# Replacing residues in a nanobody designed against a Kyrpidia sulfur carrier

The target was the molybdopterin synthase sulfur carrier subunit from Kyrpidia. All structures and binding effects described here were computed, and none were measured.

Target sequence: MRVNVLWFAELADRMNERETVIELPEGVAVRDLRGRVGDQFGQIADLLDRCMVAINGEYAGPERVLKSGDQVAFIPPVSGG

Starting nanobody: QVQLQESGGGLVQAGGSLRLSCAASGNISSIKYMGWYRQAPGKEREFVAGILLGGTDYADSVKGRFTISRDNAKNTVYLQMNSLKPEDTAVYYCAAGSRFNEPDYWGQGTQVTVSS

Folding the sequences together gives this model.
């Protein structure tokens, strides 16, 4: 299955793009996606643990199962607004 | 239905600033994403800035000069435009939806003209 991953702020800068399509096995949860992204894109691995995840505009926990076509946003913490 | 009302456009000299506002009304519970787009004469509409759950993004051409912000209590998004250039001249559209950069609703647009 395929999901659209959005990169914000420093994530986008390090990835040098705003969006990446990622292929996943069926039944992958958010925590599994986070691990796979960190392994595949080492330049952002240290930031991913601090990011919140949203699926289709709503915050999602680590156990949430992904579906094909989902828009998954990694949102870095905003300490100054 | 959702209605979007832009304000704050106008004529400004190069180097100047403008602040655009867009107020959302109606069935706003479905609105997660809000953004600004622009279209210059003879060109395609392009993404300017977007905000989703506090995550912000900008087109490369406006990074460092424009700032998007949102007041959730007023259901209003703002675009602070500083250091304006003639190439920023366009109709600016507010847009909103549930998914980032996939808006379902559009405002009517507000003209921004930057003179040299």
């Amino acid at each position: 299955m395929r999901v659209n991953v959005l990169w914000f702020a420093e994530l986008a800068d390090r990835m040098n793009e705003r969006e990446t399509v990622i292929e996943l096995p069926e039944g992958v949860a958010v925590r599994d996606l986070r691990g796979r992204v960190g392994d595949q894109f080492g330049q952002i691995a240290d930031l991913l643990d601090r990011c919140m995840v949203a699926i289709n505009g709503e915050y999602a926990g680590p156990e949430r199962v992904l579906k094909s076509g989902d828009q998954v946003a990694f949102i870095p913490p905003v300490s100054g607004g | 239905q959702v209605q979007l009302q832009e304000s704050g456009g106008g004529l400004v000299q190069a180097g100047g600033s403008l602040r655009l506002s867009c107020a959302a009304s109606g069935n706003i519970s479905s609105i997660k994403y809000m953004g600004w787009y622009r279209q210059a004469p003879g060109k395609e509409r392009e993404f300017v800035a977007g905000i989703l759950l506090g995550g912000t993004d900008y087109a490369d051409s406006v990074k460092g000069r424009f700032t998007i912000s949102r007041d959730n209590a007023k259901n209003t998004v703002y675009l602070q435009m500083n250091s304006l250039k003639p190439e920023d001249t366009a109709v600016y559209y507010c847009a909103a939806g549930s998914r980032f950069n996939e808006p379902d609703y559009w405002g009517q647009g507000t003209q921004v003209t930057v003179s040299s």

Residues are numbered sequentially along each chain, without an antibody numbering scheme.

The starting design reached the target with all three CDR loops. Lys32 of CDR1 and Leu52 of CDR2 rested on target Gly57. Also in CDR2, Leu53 lay against target Glu58, Tyr59 and Ile75, while Asp57 paired with target Arg18. From CDR3, Arg99 met target Asn56, Gly69 and Gln71, and Phe100 covered target Leu6 and Phe8. The framework added Phe47 against target Arg18 and Lys63 against target Asp13.

Each trial made one replacement in the incumbent, the best design so far.

## Trial 1: binder position 102

Relative to the incumbent, aspartate in place of Glu102 made the predicted interaction weaker. This CDR3 glutamate had only grazed target Gln71, and the variant had no reliable pose. Aspartate keeps the charge on a shorter side chain, but so faint a contact hardly explained the loss.

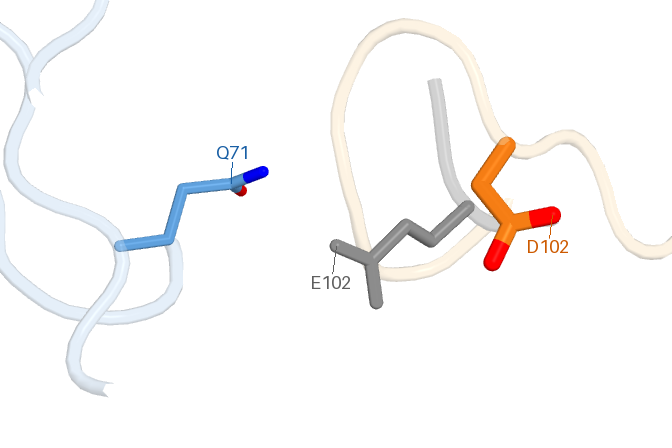
Aspartate in place of Glu102 near target Gln71, with the old side chain gray, the new one orange and target residues blue. These views use one predicted model apiece and draw its polar contacts as dashes; a bond that most other predictions lack is treated as absent in the text.

## Trial 2: binder position 99

With serine in place of Arg99, predicted affinity was far lower. The arginine had hydrogen-bonded to target Asn56 and the backbone of Gly69 while lying against Gln71. The variant could not be placed confidently, and serine was probably too short to span those partners.

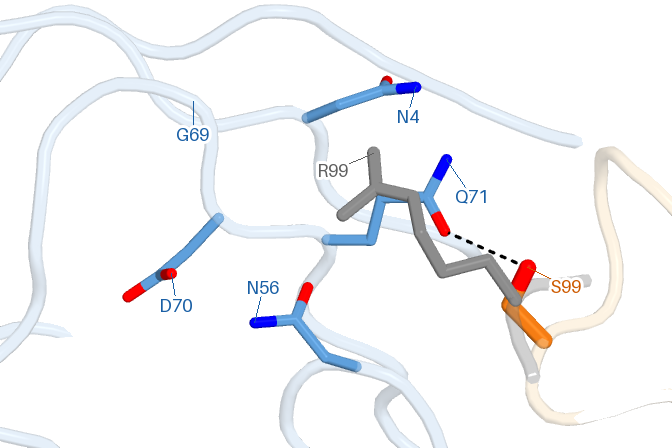
Serine in place of Arg99, with target Asn56, Gly69 and Gln71.

## Trial 3: binder position 100

Calculations indicated that glutamate in place of Phe100 strongly disfavored complex formation. The ring had covered target Leu6 and Phe8, with its backbone hydrogen-bonded to target Gln71. No dependable pose emerged, plausibly because burying a charge against nonpolar side chains is costly.

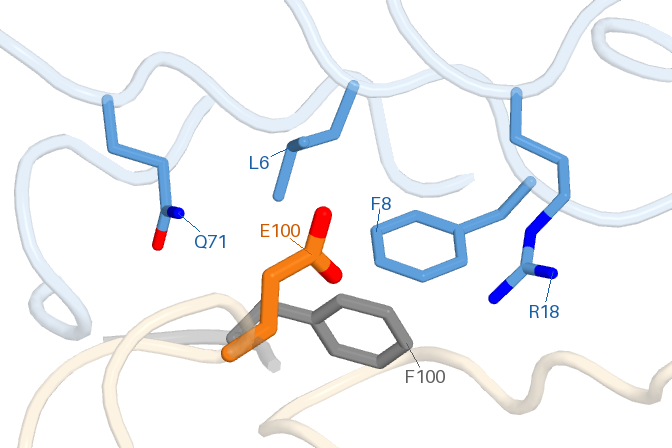
Glutamate in place of Phe100, laid onto the earlier design's pose, with target Leu6, Phe8 and Gln71.

## Trial 4: binder position 52

Tryptophan in place of Leu52 weakened the modelled interaction. Leucine had rested on target Gly57, where the absence of a side chain lets a partner approach the backbone closely. The variant's position was uncertain, but the larger indole may have fitted that spot poorly.

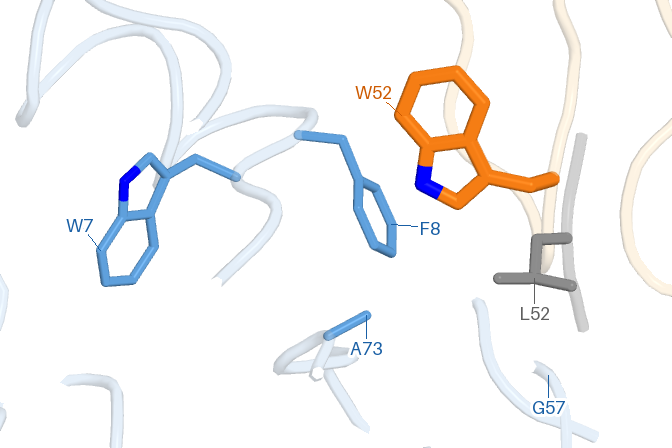
Tryptophan in place of Leu52, with target Trp7, Phe8, Gly57 and Ala73.

## Trial 5: binder position 55

For serine in place of Gly55, predicted affinity was similar to the incumbent's. The CDR2 glycine had scarcely reached target Phe8 and Ile75, whereas serine packed against both. Binder Leu52 also met target Phe8, and binder Thr56 and Asn101 gained hydrogen bonds to target Ala9 and Arg18, respectively. The cost of putting a hydroxyl beside nonpolar groups may have offset these gains, and the replacement was not kept.

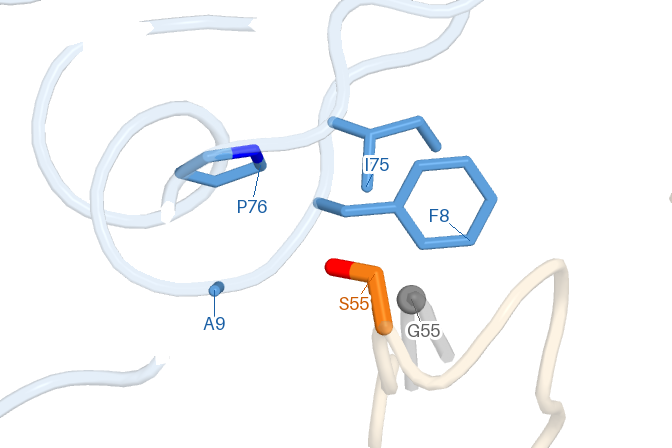
Serine in place of Gly55, with target Phe8, Ala9 and Ile75.

## Trial 6: binder position 100

In the calculations, leucine in place of Phe100 disfavored complex formation. No trustworthy pose showed what became of the contacts with target Leu6 and Phe8. Leucine is hydrophobic but lacks a broad, flat face, suggesting that shape mattered as well.

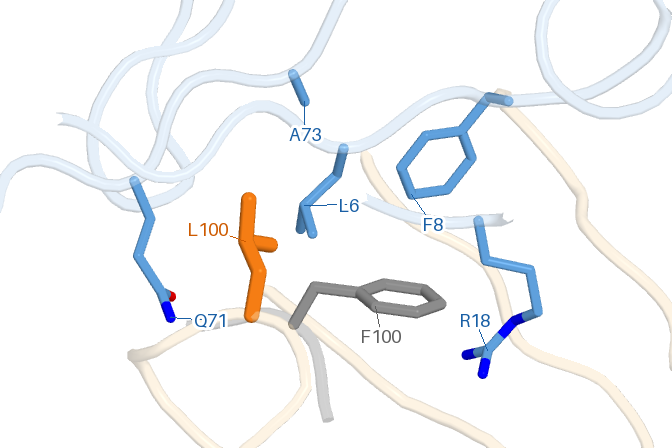
Leucine in place of Phe100, with target Leu6, Phe8 and Gln71.

## Trial 7: binder position 53

Tyrosine in place of Leu53 made the predicted interaction much weaker. Leucine had nestled against target Glu58, Tyr59 and Ile75, with a backbone hydrogen bond to Tyr59. The variant found no convincing pose, perhaps because the long phenolic side chain needed more room than was available.

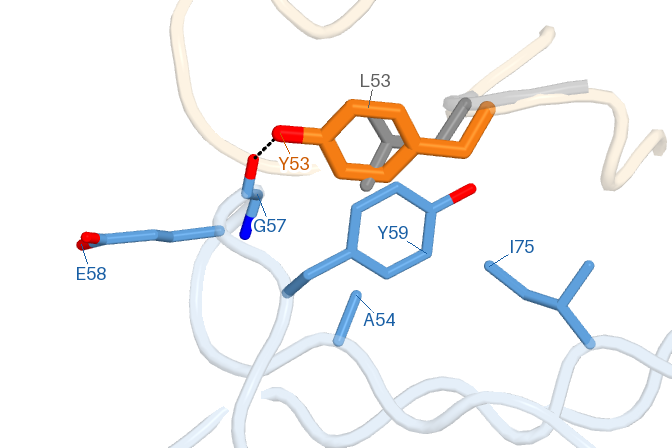
Tyrosine in place of Leu53, with target Glu58, Tyr59 and Ile75.

## Trial 8: binder position 52

Valine in place of Leu52 gave a far lower predicted affinity. The variant had no reliable pose, but a shorter side chain, branched near the backbone, might not have reached target Gly57. With both larger and smaller residues losing ground, leucine's size seemed well matched.

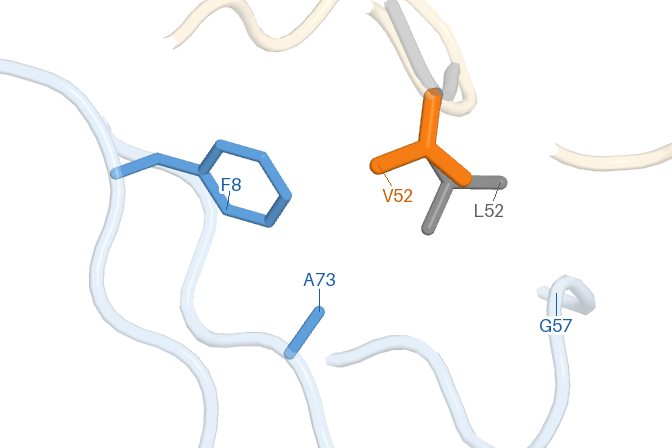
Valine in place of Leu52, with target Phe8, Gly57 and Ala73.

## Trial 9: binder position 98

Calculations indicated that asparagine in place of Ser98 was about neutral toward complex formation. The CDR3 serine had brushed target Asn56, and asparagine only brushed Asn56 and Gly57. Binder Lys63 lost its salt bridge to target Asp13, which suggested that this pair contributed little. The incumbent stayed.

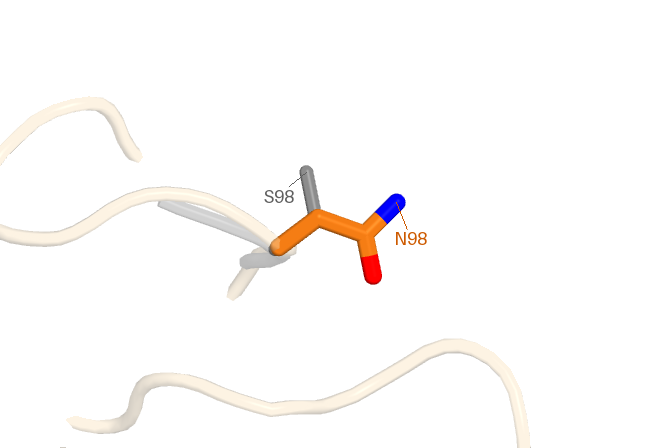
Asparagine in place of Ser98, with no target residue close enough to be drawn.

## Trial 10: binder position 100

Serine in place of Phe100 greatly weakened the predicted interaction. The pose was uncertain, but a small polar residue would presumably leave bare the parts of target Leu6 and Phe8 that the ring had covered.

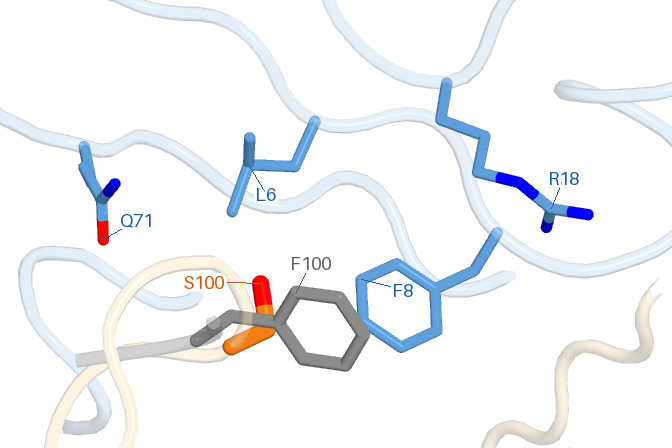
Serine in place of Phe100, with target Leu6, Phe8 and Gln71.

## Trial 11: binder position 55

With alanine in place of Gly55, predicted affinity was far higher. Where glycine had made only glancing contact, the methyl group packed against target Phe8 and Ile75, and binder Lys32 gained contact with target Glu58. Alanine probably filled a small nonpolar gap without serine's cost of drawing a hydroxyl out of water. This variant became the incumbent.

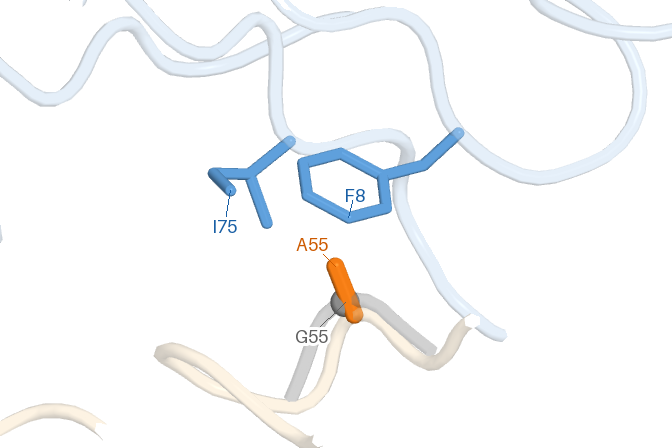
Alanine in place of Gly55, with target Phe8 and Ile75.

## Trial 12: binder position 100

In the calculations, asparagine in place of Phe100 strongly disfavored complex formation compared with the new incumbent. It retained contact with target Leu6 and the backbone hydrogen bond to Gln71, but lost Phe8. Binder Arg99 also stopped packing on target Asn56. New contacts from binder Leu52, Thr56 and Asn101 apparently could not make up for the missing ring.

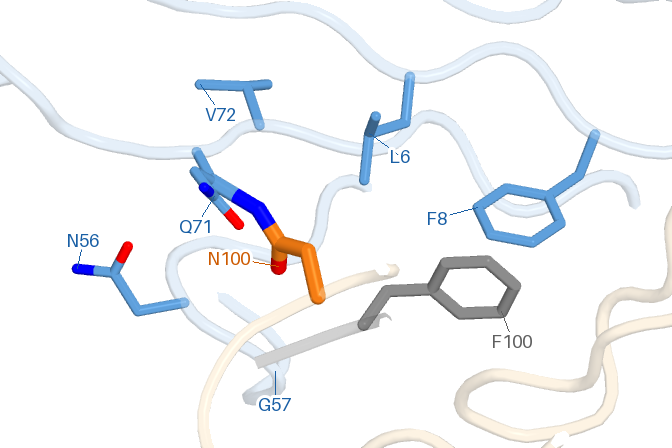
Asparagine in place of Phe100, with target Leu6, Phe8 and Gln71.

## Trial 13: binder position 100

Isoleucine in place of Phe100 made the modelled interaction much weaker. It touched target Leu6, Asn56, Gly57 and Gln71 and kept the backbone hydrogen bond, yet missed Phe8. Binder Leu52 and Thr56 gained contacts, but Arg99 lost both its packing and its hydrogen bond with target Asn56. Touching more residues seemed a poor exchange for the ring's fit and its neighbor's grip.

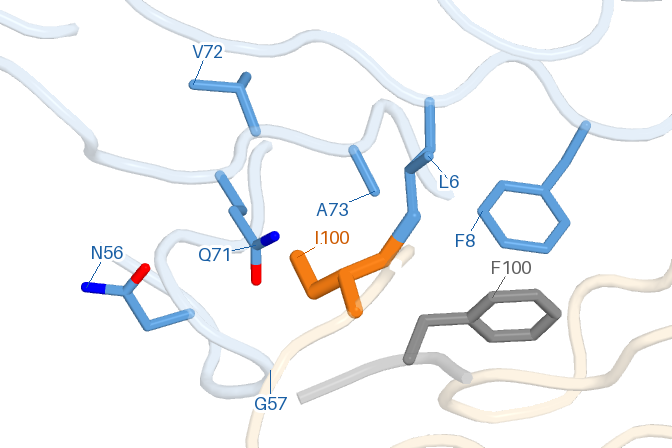
Isoleucine in place of Phe100, with target Leu6, Phe8, Asn56, Gly57 and Gln71.

## Trial 14: binder position 99

For phenylalanine in place of Arg99, predicted affinity was far lower. In the incumbent, arginine hydrogen-bonded to target Asn56 and lay against it and Gln71. The variant lacked a dependable pose, and bulk without hydrogen-bond donors probably suited these amides poorly.

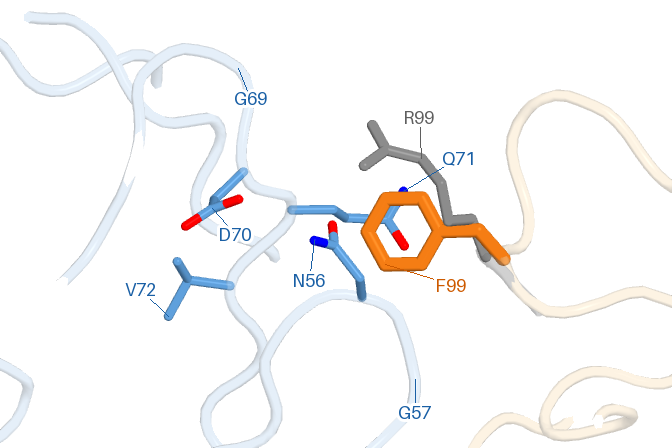
Phenylalanine in place of Arg99, laid onto the earlier design's pose, with target Asn56, Gly69 and Gln71.

## Trial 15: binder position 57

Calculations indicated that tryptophan in place of Asp57 strongly disfavored complex formation. Aspartate had touched target Phe8 and formed a salt bridge with Arg18. No convincing pose remained, and the lost charge, the added bulk or both could have been responsible.

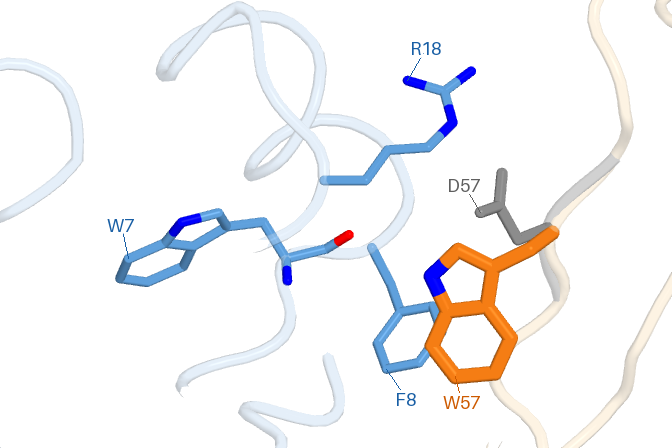
Tryptophan in place of Asp57, laid onto the earlier design's pose, with target Trp7, Phe8 and Arg18.

## Trial 16: binder position 99

Isoleucine in place of Arg99 greatly weakened the predicted interaction. Arginine's hold on target Asn56 and Gln71 gave way to an uncertain pose. Together with serine and phenylalanine, this suggested that the site needed both reach and hydrogen bonding.

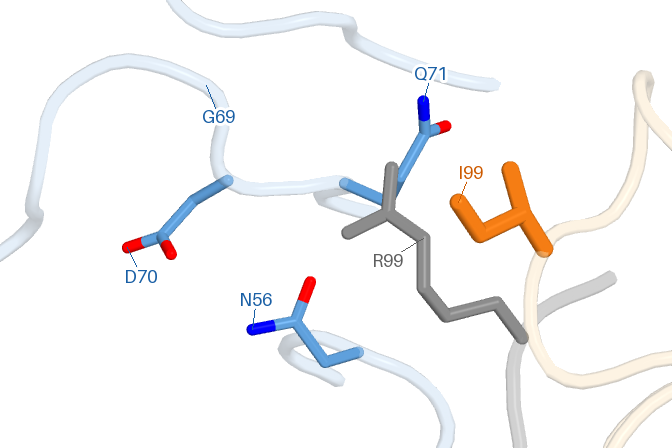
Isoleucine in place of Arg99, with target Asn56, Gly69 and Gln71.

## Trial 17: binder position 53

With histidine in place of Leu53, predicted affinity was far higher. Histidine preserved leucine's packing on target Tyr59 and Ile75 and added a hydrogen bond to the backbone of target Gly57. Binder Leu52 regained contact with Gly57, and binder Ser98 hydrogen-bonded to the backbone of target Asn56. The compact imidazole apparently fitted, and offered a well-placed polar group, where the longer tyrosine had not. The replacement was kept.

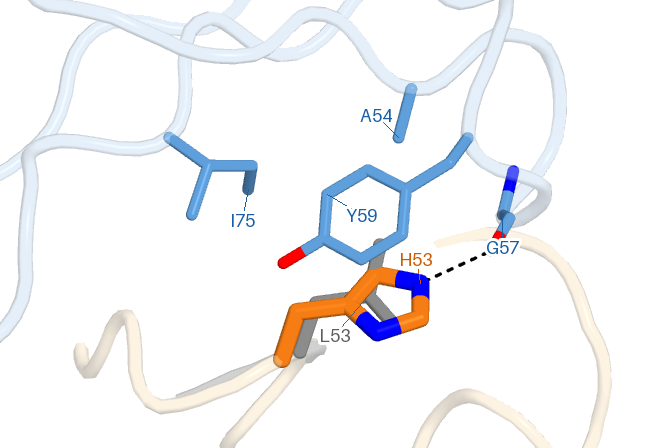
Histidine in place of Leu53, with target Gly57, Tyr59 and Ile75.

## The resulting design

The best design carried alanine in place of Gly55 and histidine in place of Leu53. It had a confidently modelled interface and was predicted to bind far better than the start.

Final nanobody: QVQLQESGGGLVQAGGSLRLSCAASGNISSIKYMGWYRQAPGKEREFVAGILHGATDYADSVKGRFTISRDNAKNTVYLQMNSLKPEDTAVYYCAAGSRFNEPDYWGQGTQVTVSS

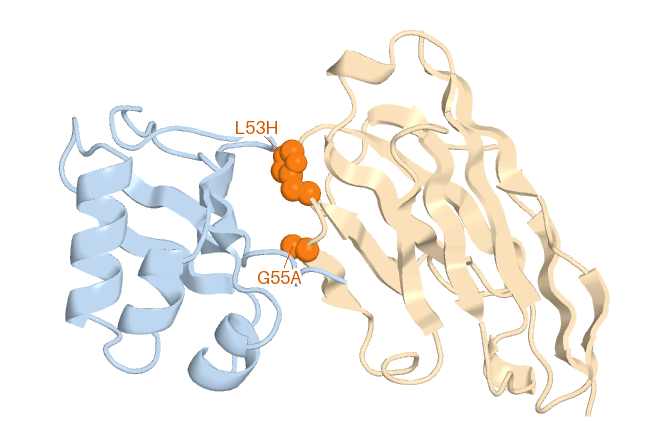
The final complex, with the target pale blue, the binder pale orange and the replaced side chains at positions 53 and 55 as orange spheres.

## What this target wants from a binder

The predictions favored filling the nonpolar surface around target Leu6, Phe8 and Ile75 with closely fitting shapes: an aromatic ring at binder position 100 and a methyl group at 55. Along target Asn56 to Tyr59, they favored leucine at binder position 52, a compact hydrogen-bonding ring at 53, and a long hydrogen-bond donor, arginine, at 99.

Complementary charges completed the final model, with binder Asp57 and Asp60 paired with target Arg18, and binder Lys32 with target Glu58. Of these binder positions, only 57 was varied.

The predictions argued against polar or aliphatic substitutes for binder Phe100, short or nonpolar ones for Arg99, resizing Leu52, shortening Glu102, tyrosine at 53 and tryptophan at 57. Extra contacts alone did not ensure a predicted gain, which came from modest replacements that appeared to match both the space and the chemistry of the target.